The target was an Imm8 family immunity protein from Saccharibacillus.

Target sequence: MLKPELQSFTVAQESCGEEADDFLIQIELDIGAESMQGSETFVIDVISPTRLEKTLELNETEFGRGMLITRNYDVSRVRSSIQKRLQTCSGETWAEIASNLSKYFRWEYD

Starting minibinder sequence: GPLTELEKVRFARFVRKAREAYESGAPEEMLRHKIERIGEAYSGSDIGERLREAVEIDDVEEAISRLEEIAREVMA

The predicted pose of the binder on its target:
Amino acid sequence: MLKPELQSFTVAQESCGEEADDFLIQIELDIGAESMQGSETFVIDVISPTRLEKTLELNETEFGRGMLITRNYDVSRVRSSIQKRLQTCSGETWAEIASNLSKYFRWEYD
Amino acid sequence: GPLTELEKVRFARFVRKAREAYESGAPEEMLRHKIERIGEAYSGSDIGERLREAVEIDDVEEAISRLEEIAREVMA
């Protein structure tokens, strides 16, 4: 059973409002498997409830895939939540791992 | 249909990443997965047939080289 491994965590974009609880931060994640060279890039939007509400004012509905909803932007908590999610995405092959990851993160080829 | 300029840039980037993964020693399974995903992402485009042919090439390095030829042509 191969386990996913976070190889890099990069803030790709930050969109912050005047208030501390109004943010949307896009993070790029390079994820490979333990003891394996290589990775694929996934993306997740770290979004506050306040920002999500503003999005819904513009669009009536929104699908939740690729979102990590959090009250405060705390990088340590965000990273820990992502790491914890990765622990549930093991597989026998890289294709299986990538398929499991894509349930929560947007795969770069999408 | 024809690729937009943004799609061309993204396609070329994906092909470049596949080459980089090959040079870094990524296992064949991961390389094959990348090649197949590139073919799927652009299967409905005007280069879709050529991508399908590249995906069917058994030798991973040769498949990546074919994708690079296509990328050079679309970026020309």
């Amino acid at each position: 059973m191969l386990k996913p491994e976070l190889q890099s965590f990069t803030v790709a974009q930050e969109s912050c409002g005047e208030e501390a609880d109004d943010f949307l931060i896009q993070i790029e994640l390079d994820i490979g498997a333990e003891s394996m060279q290589g990775s694929e890039t996934f993306v997740i939007d770290v979004i506050s409830p306040t920002r999500l509400e503003k999005t819904l004012e513009l669009n009536e509905t929104e699908f939740g895939r690729g979102m990590l909803i959090t009250r405060n932007y705390d990088v340590s908590r965000v990273r820990s939540s992502i790491q914890k999610r990765l622990q549930t995405c093991s597989g026998e092959t890289w294709a299986e791992i990538a398929s499991n990851l894509s349930k929560y993160f947007r795969w770069e080829y999408d | 249909g024809p690729l937009t300029e943004l799609e061309k840039v993204r396609f070329a980037r994906f092909v470049r990443k596949a080459r980089e993964a090959y040079e870094s020693g990524a296992p064949e399974e991961m390389l094959r997965h990348k090649i197949e995903r590139i073919g799927e992402a652009y299967s409905g485009s005007d280069i879709g047939e050529r991508l399908r042919e590249a995906v069917e090439i058994d030798d991973v390095e040769e498949a990546i080289s074919r994708l690079e030829e296509i990328a050079r042509e679309v970026m020309a």

All structures and binding effects described here were computed, and none were measured.

Round 1 introduced R37M in helix 2 of the binder, where R37 had packed against target W107 and Y109. The variant's predicted grip on the target was much tighter than before, and it became the reference. M37 kept both contacts. The arginine had formed no salt bridge, so the gain may have come from removing an unpaired charge while retaining a flexible chain against the aromatic rings.

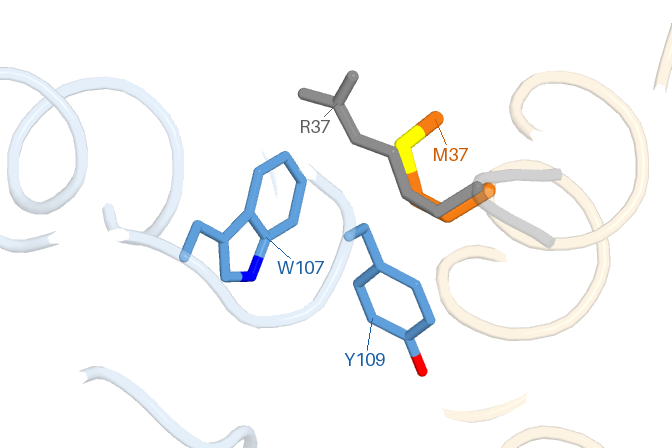
R37M beside target W107 and Y109, with the old side chain in gray, the new one in orange and target residues in blue. These views use one predicted model apiece and draw its polar contacts as dashes; the text goes by what most predictions agree on, which may be fewer bonds.

Round 2 changed the same position with M37F, replacing the methionine that lay against target W107 and Y109. Predicted binding was greatly diminished, and M37 was retained. The mutant could not be placed on the target with confidence. A rigid phenyl ring may have been too bulky for a space that accommodated methionine.

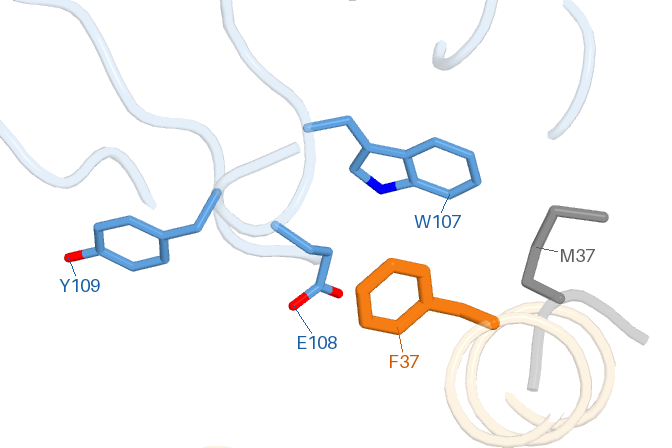
M37F with target W107, E108 and Y109.

Round 3 combined F14N and K17N in helix 1. Binder F14 had packed against target E108 and Y109, while K17 had formed a hydrogen bond to T41 and a salt bridge with E108. Together, the substitutions decreased the predicted affinity, and neither was kept. N14 touched only Y109, and N17 hydrogen-bonded to E108. Binder R10 gained a hydrogen bond to the Y109 backbone, and binder K34 a salt bridge with E108. These apparently did not offset the lost ring and lysine, whose separate contributions remained unresolved.

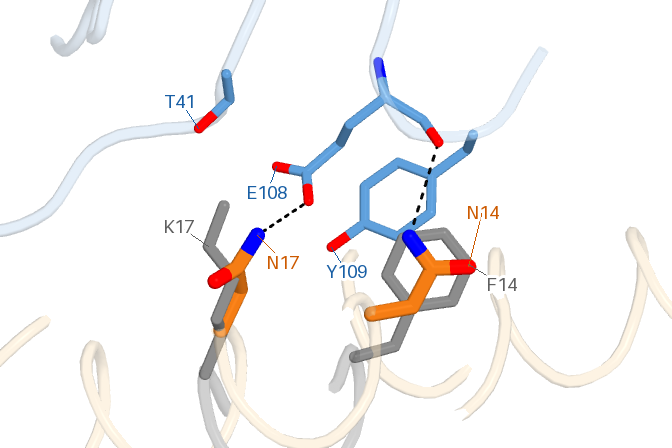
F14N and K17N with target T41, E108 and Y109.

Round 4 tested V9F at a helix 1 position with no steady target contact. The variant was predicted to be a far weaker binder than the reference and was discarded. It yielded no reliable bound structure. Interface contacts did not explain this, although the larger side chain might have disturbed the binder's own packing.

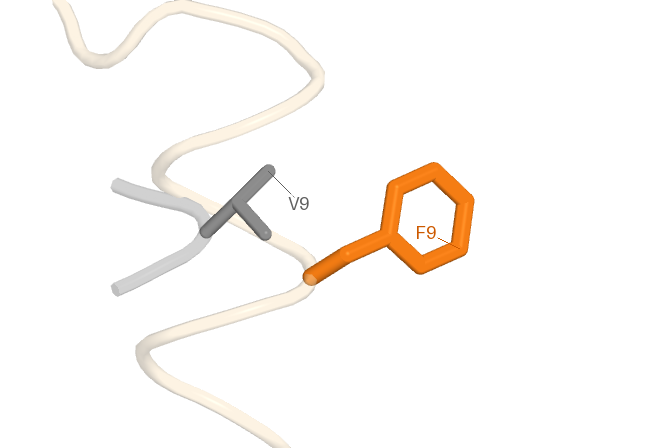
V9F, with no target residue near enough to be drawn.

Round 5 introduced A41V in helix 2, where the alanine had made no lasting contact with the target. The modelled grip was tighter than before, and the substitution was carried forward. V41 packed against target Y109, suggesting that its additional methyl groups reached a surface that alanine could not.

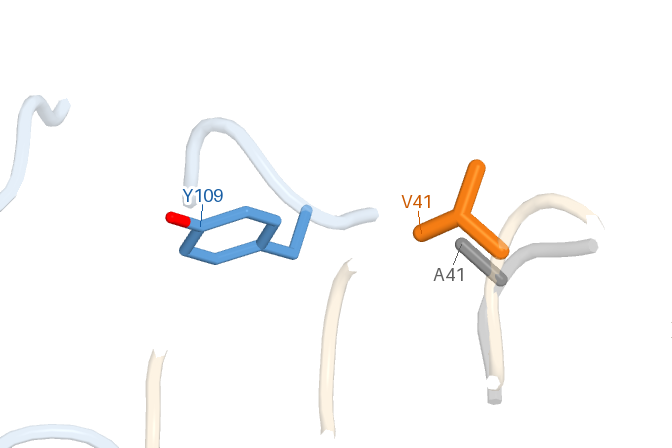
A41V beside target Y109.

Round 6 tested I38S in helix 2, where I38 only grazed target Y109. Computed binding was enhanced, and this mutant became the reference. S38 made only light contact with target W107, but the pose shifted. Binder R13 gained a salt bridge with target E28, and F14 exchanged Y109 for W107. Binder R10 lost its hydrogen bonds to the backbone of target E108 and D110 and packed against Y109. The smaller side chain probably helped by letting the helices settle differently.

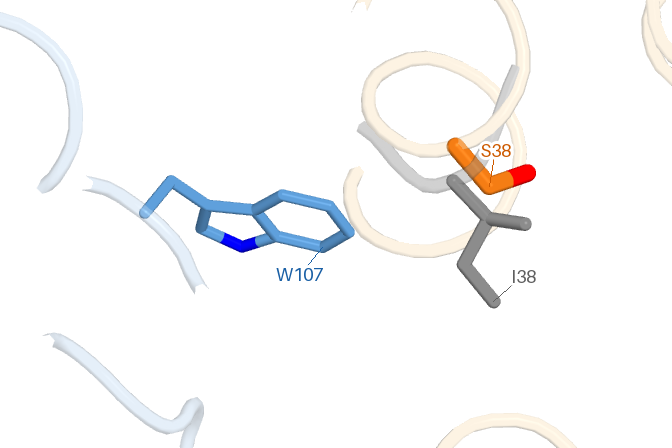
I38S near target W107, with the previous binder superimposed on the new pose.

Round 7 made the helix 1 substitution F14L, removing a ring that now rested on target W107 and E108. The change sharply decreased the predicted affinity and was not kept. L14 contacted E108 and Y109 instead. Binder R10 returned to its earlier backbone hydrogen bonds and K17 bridged to E108, while binder M30 and H33 lost their packing against target E40. Leucine apparently could not replace the flat ring that supported the new arrangement.

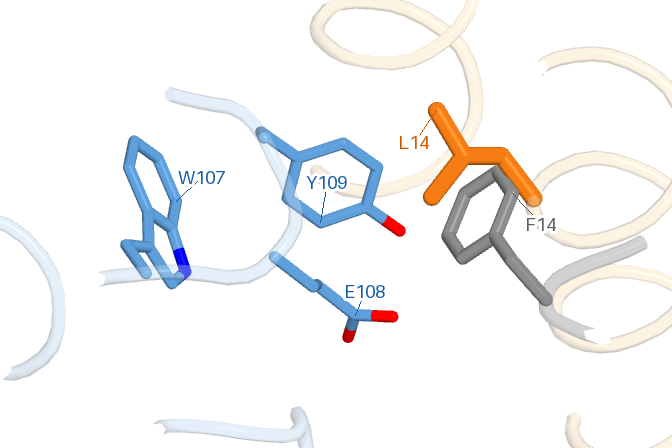
F14L with target W107, E108 and Y109.

Round 8 tested A26S in the loop preceding helix 2, where the alanine brushed target Q37 and G38. The variant was computed to bind far more weakly than the reference, so A26 stayed. S26 made the same marginal contacts. Elsewhere, despite some new interactions, binder R13 lost its salt bridge with target E28, F14 its packing on E108, and K17 its hydrogen bond to T41. The local contacts offered no explanation for so large an effect.

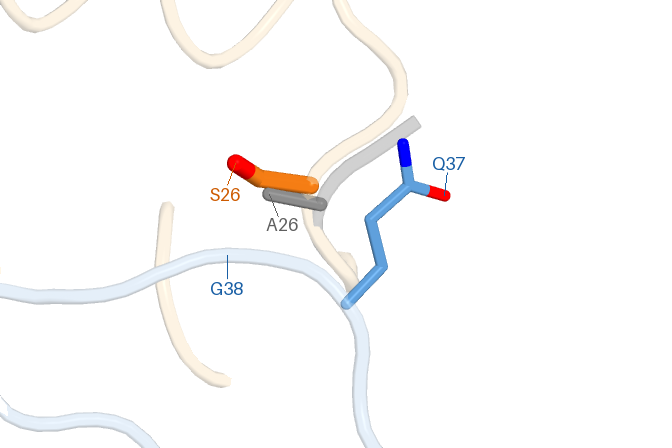
A26S near target Q37 and G38.

Round 9 combined M37N in helix 2 with A63G in helix 4. Binder M37 had packed against target W107, whereas A63 had no steady target contact. The double variant's predicted grip was tighter than before, and both substitutions were carried forward. N37 still lay against W107, and G63 remained out of contact. The contacts did not account for the gain, and neither substitution could be credited alone.

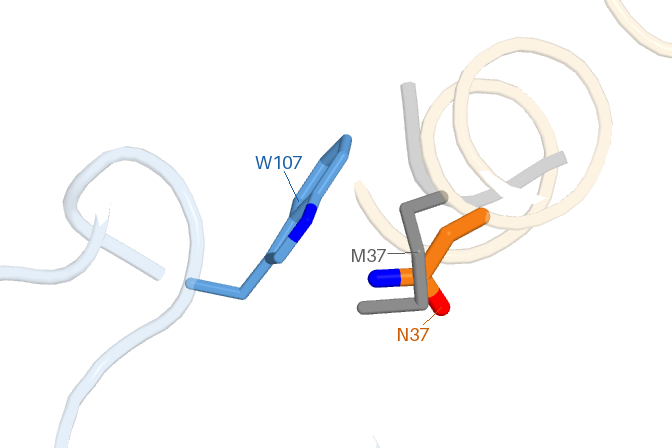
M37N beside target W107.

Round 10 replaced that asparagine, which packed against target W107, through N37T. Modelled binding was greatly diminished, and N37 was retained. T37 still touched W107, but binder F14 and V41 moved from target E108 and D110, respectively, to Y109. Binder M30 lost contact with E40, and K17 gained a salt bridge with E108. Together with the earlier variants, this suggested that position 37 suited uncharged side chains with neither a ring nor a branch next to the backbone.

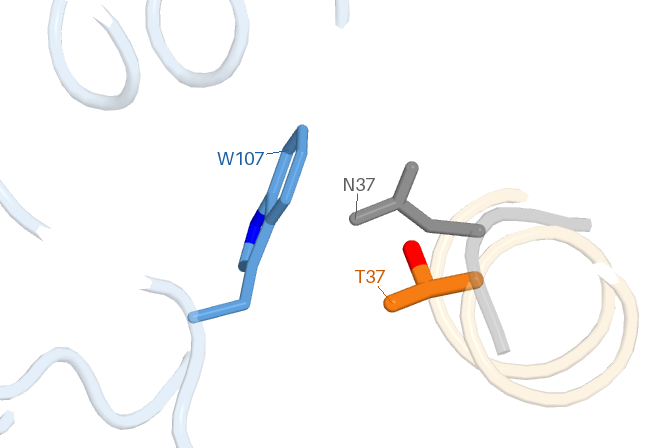
N37T beside target W107.

Round 11 introduced M30F in helix 2, where M30 packed against target G38, S39, E40 and W94. The change greatly decreased the computed affinity and was rejected. F30 kept those contacts and added target M36, and binder E29 gained a hydrogen bond to the A95 backbone. However, binder H33 lost its hydrogen bond to E40, R13 switched from E28 to E108, and F14 moved from E108 to Y109. The ring probably fitted only by displacing neighboring interactions.

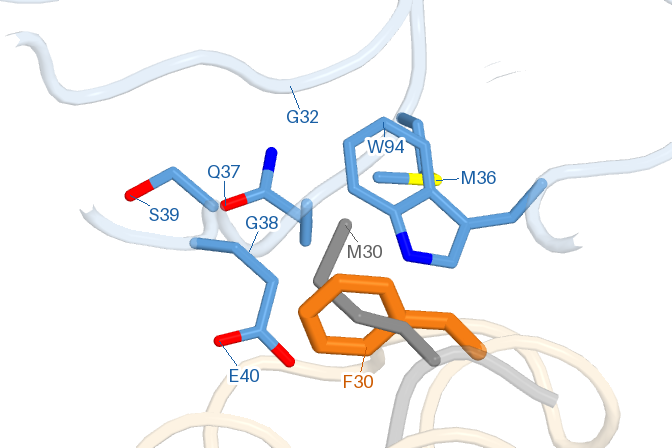
M30F with target residues including M36, G38, S39, E40 and W94.

Round 12 tested P27S in the loop before helix 2, where the proline rested against target M36. The variant was about the same as the reference in predicted binding, and the reference stood. S27 kept the M36 contact and formed a main-chain hydrogen bond with the backbone of target Q37, while binder K17 gained a salt bridge with E108. These additions may have been offset by the loss of proline's rigidity.

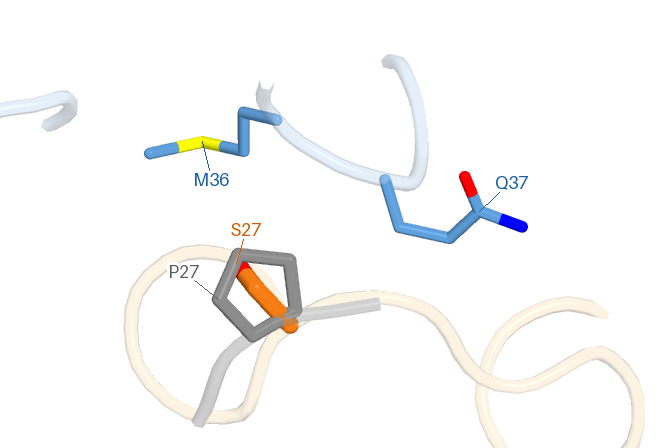
P27S with target M36 and Q37.

Round 13 made the helix 1 substitution F14Y, adding a hydroxyl to the ring that packed against target W107 and E108. The predicted grip was much looser than before, and F14 was retained. No dependable complex emerged. The hydroxyl may have lacked room or a bonding partner. Given the leucine and asparagine variants, the site appeared to favor phenylalanine specifically.

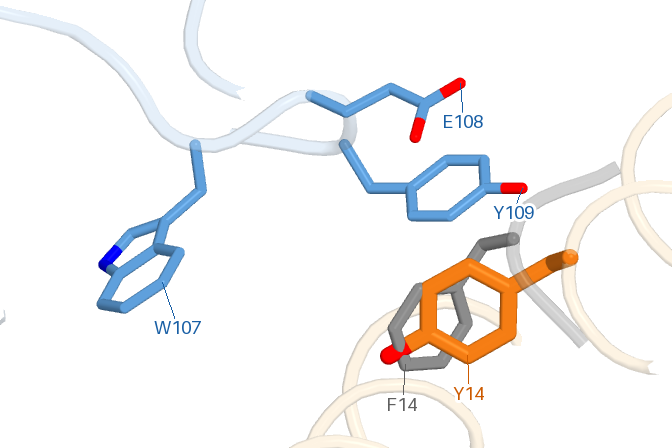
F14Y with target W107, E108 and Y109.

Round 14 tested S24N in helix 1, where the serine made only glancing contact with target Q37. Computed binding was essentially preserved, and the reference was unchanged. N24 touched Q37 just as lightly, consistent with a peripheral position that accepted either small polar residue.

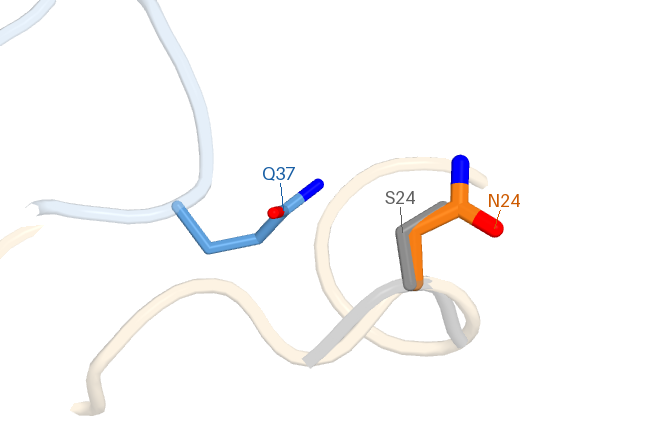
S24N near target Q37.

Round 15 reversed a charge in helix 1 with R13E, at the residue that formed a salt bridge with target E28. The change strongly decreased the predicted affinity and was discarded. The binder's placement became uncertain, probably because an attractive pair had been replaced by two repelling carboxylates.

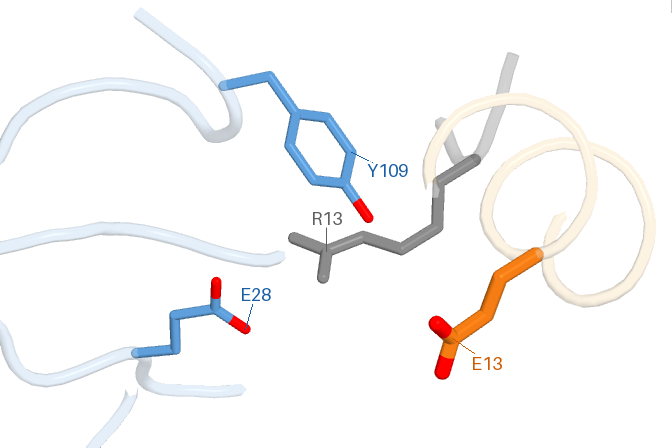
R13E with target E28 and Y109.

Round 16 introduced K34N in helix 2. Binder K34 had hydrogen-bonded to the backbone of target S39 and packed against E40. The variant was predicted to be a far weaker binder than the reference and was not kept. No convincing binding mode was found. Asparagine was probably too short to reproduce these contacts, and it also removed a positive charge beside an acidic residue.

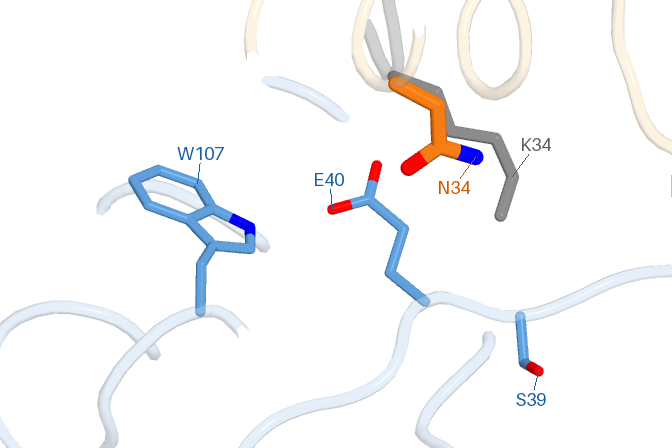
K34N with target S39, E40 and W107.

Round 17 tested M30I in helix 2, replacing the methionine that lay against target G38, S39, E40 and W94. The modelled grip was much looser than before, and M30 was retained. The variant had no well-defined position on the target. Since both isoleucine and phenylalanine fared poorly, this site seemed to require methionine's slender, flexible shape as well as its hydrophobicity.

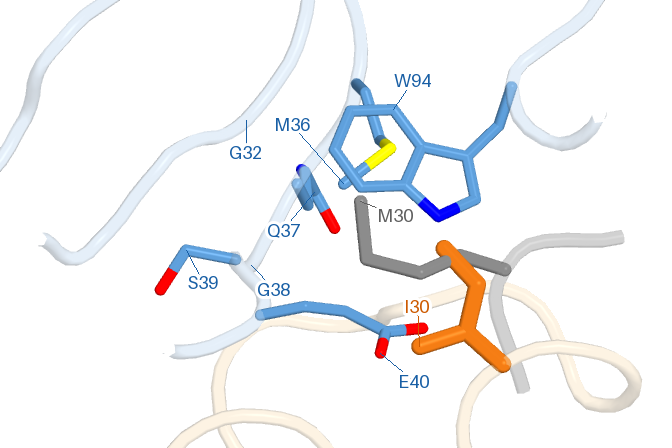
M30I with target residues including G38, S39, E40 and W94.

The best design overall came from round 9 and differed from the start by R37N, I38S, A41V and A63G. It had a confidently modelled interface and was predicted to bind far better than the starting design.

Final sequence: GPLTELEKVRFARFVRKAREAYESGAPEEMLRHKIENSGEVYSGSDIGERLREAVEIDDVEEGISRLEEIAREVMA

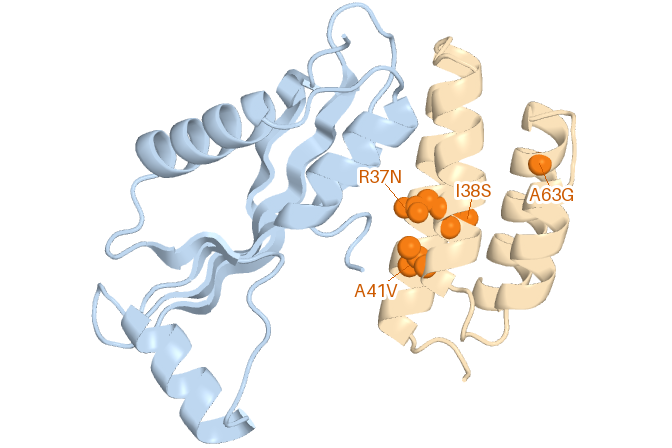
The final complex, with the target in pale blue, the binder in pale orange and side chains that differ from the start as orange spheres.

The predictions favored a binder that covered target W107 with a phenylalanine at position 14 and modest, uncharged side chains on helix 2: asparagine at 37 (methionine also served), serine at 38 and valine at 41. They also favored a flexible methionine at 30 against target G38, S39, E40 and W94, a positive charge at 13 opposite E28, and a long lysine at 34 reaching the S39 backbone. Binder R10, K17, E29 and H33 contributed further contacts but were not varied individually, while positions 24 and 27 tolerated the polar replacements tried.

The predictions disfavored aromatic rings at binder positions 9, 30 and 37, β-branching at 30 and 37, arginine at 37, an acid at 13, serine at 26 and every tested replacement of F14. Additional contacts did not reliably improve predicted binding, particularly when they came at the expense of those with target E28 and E40.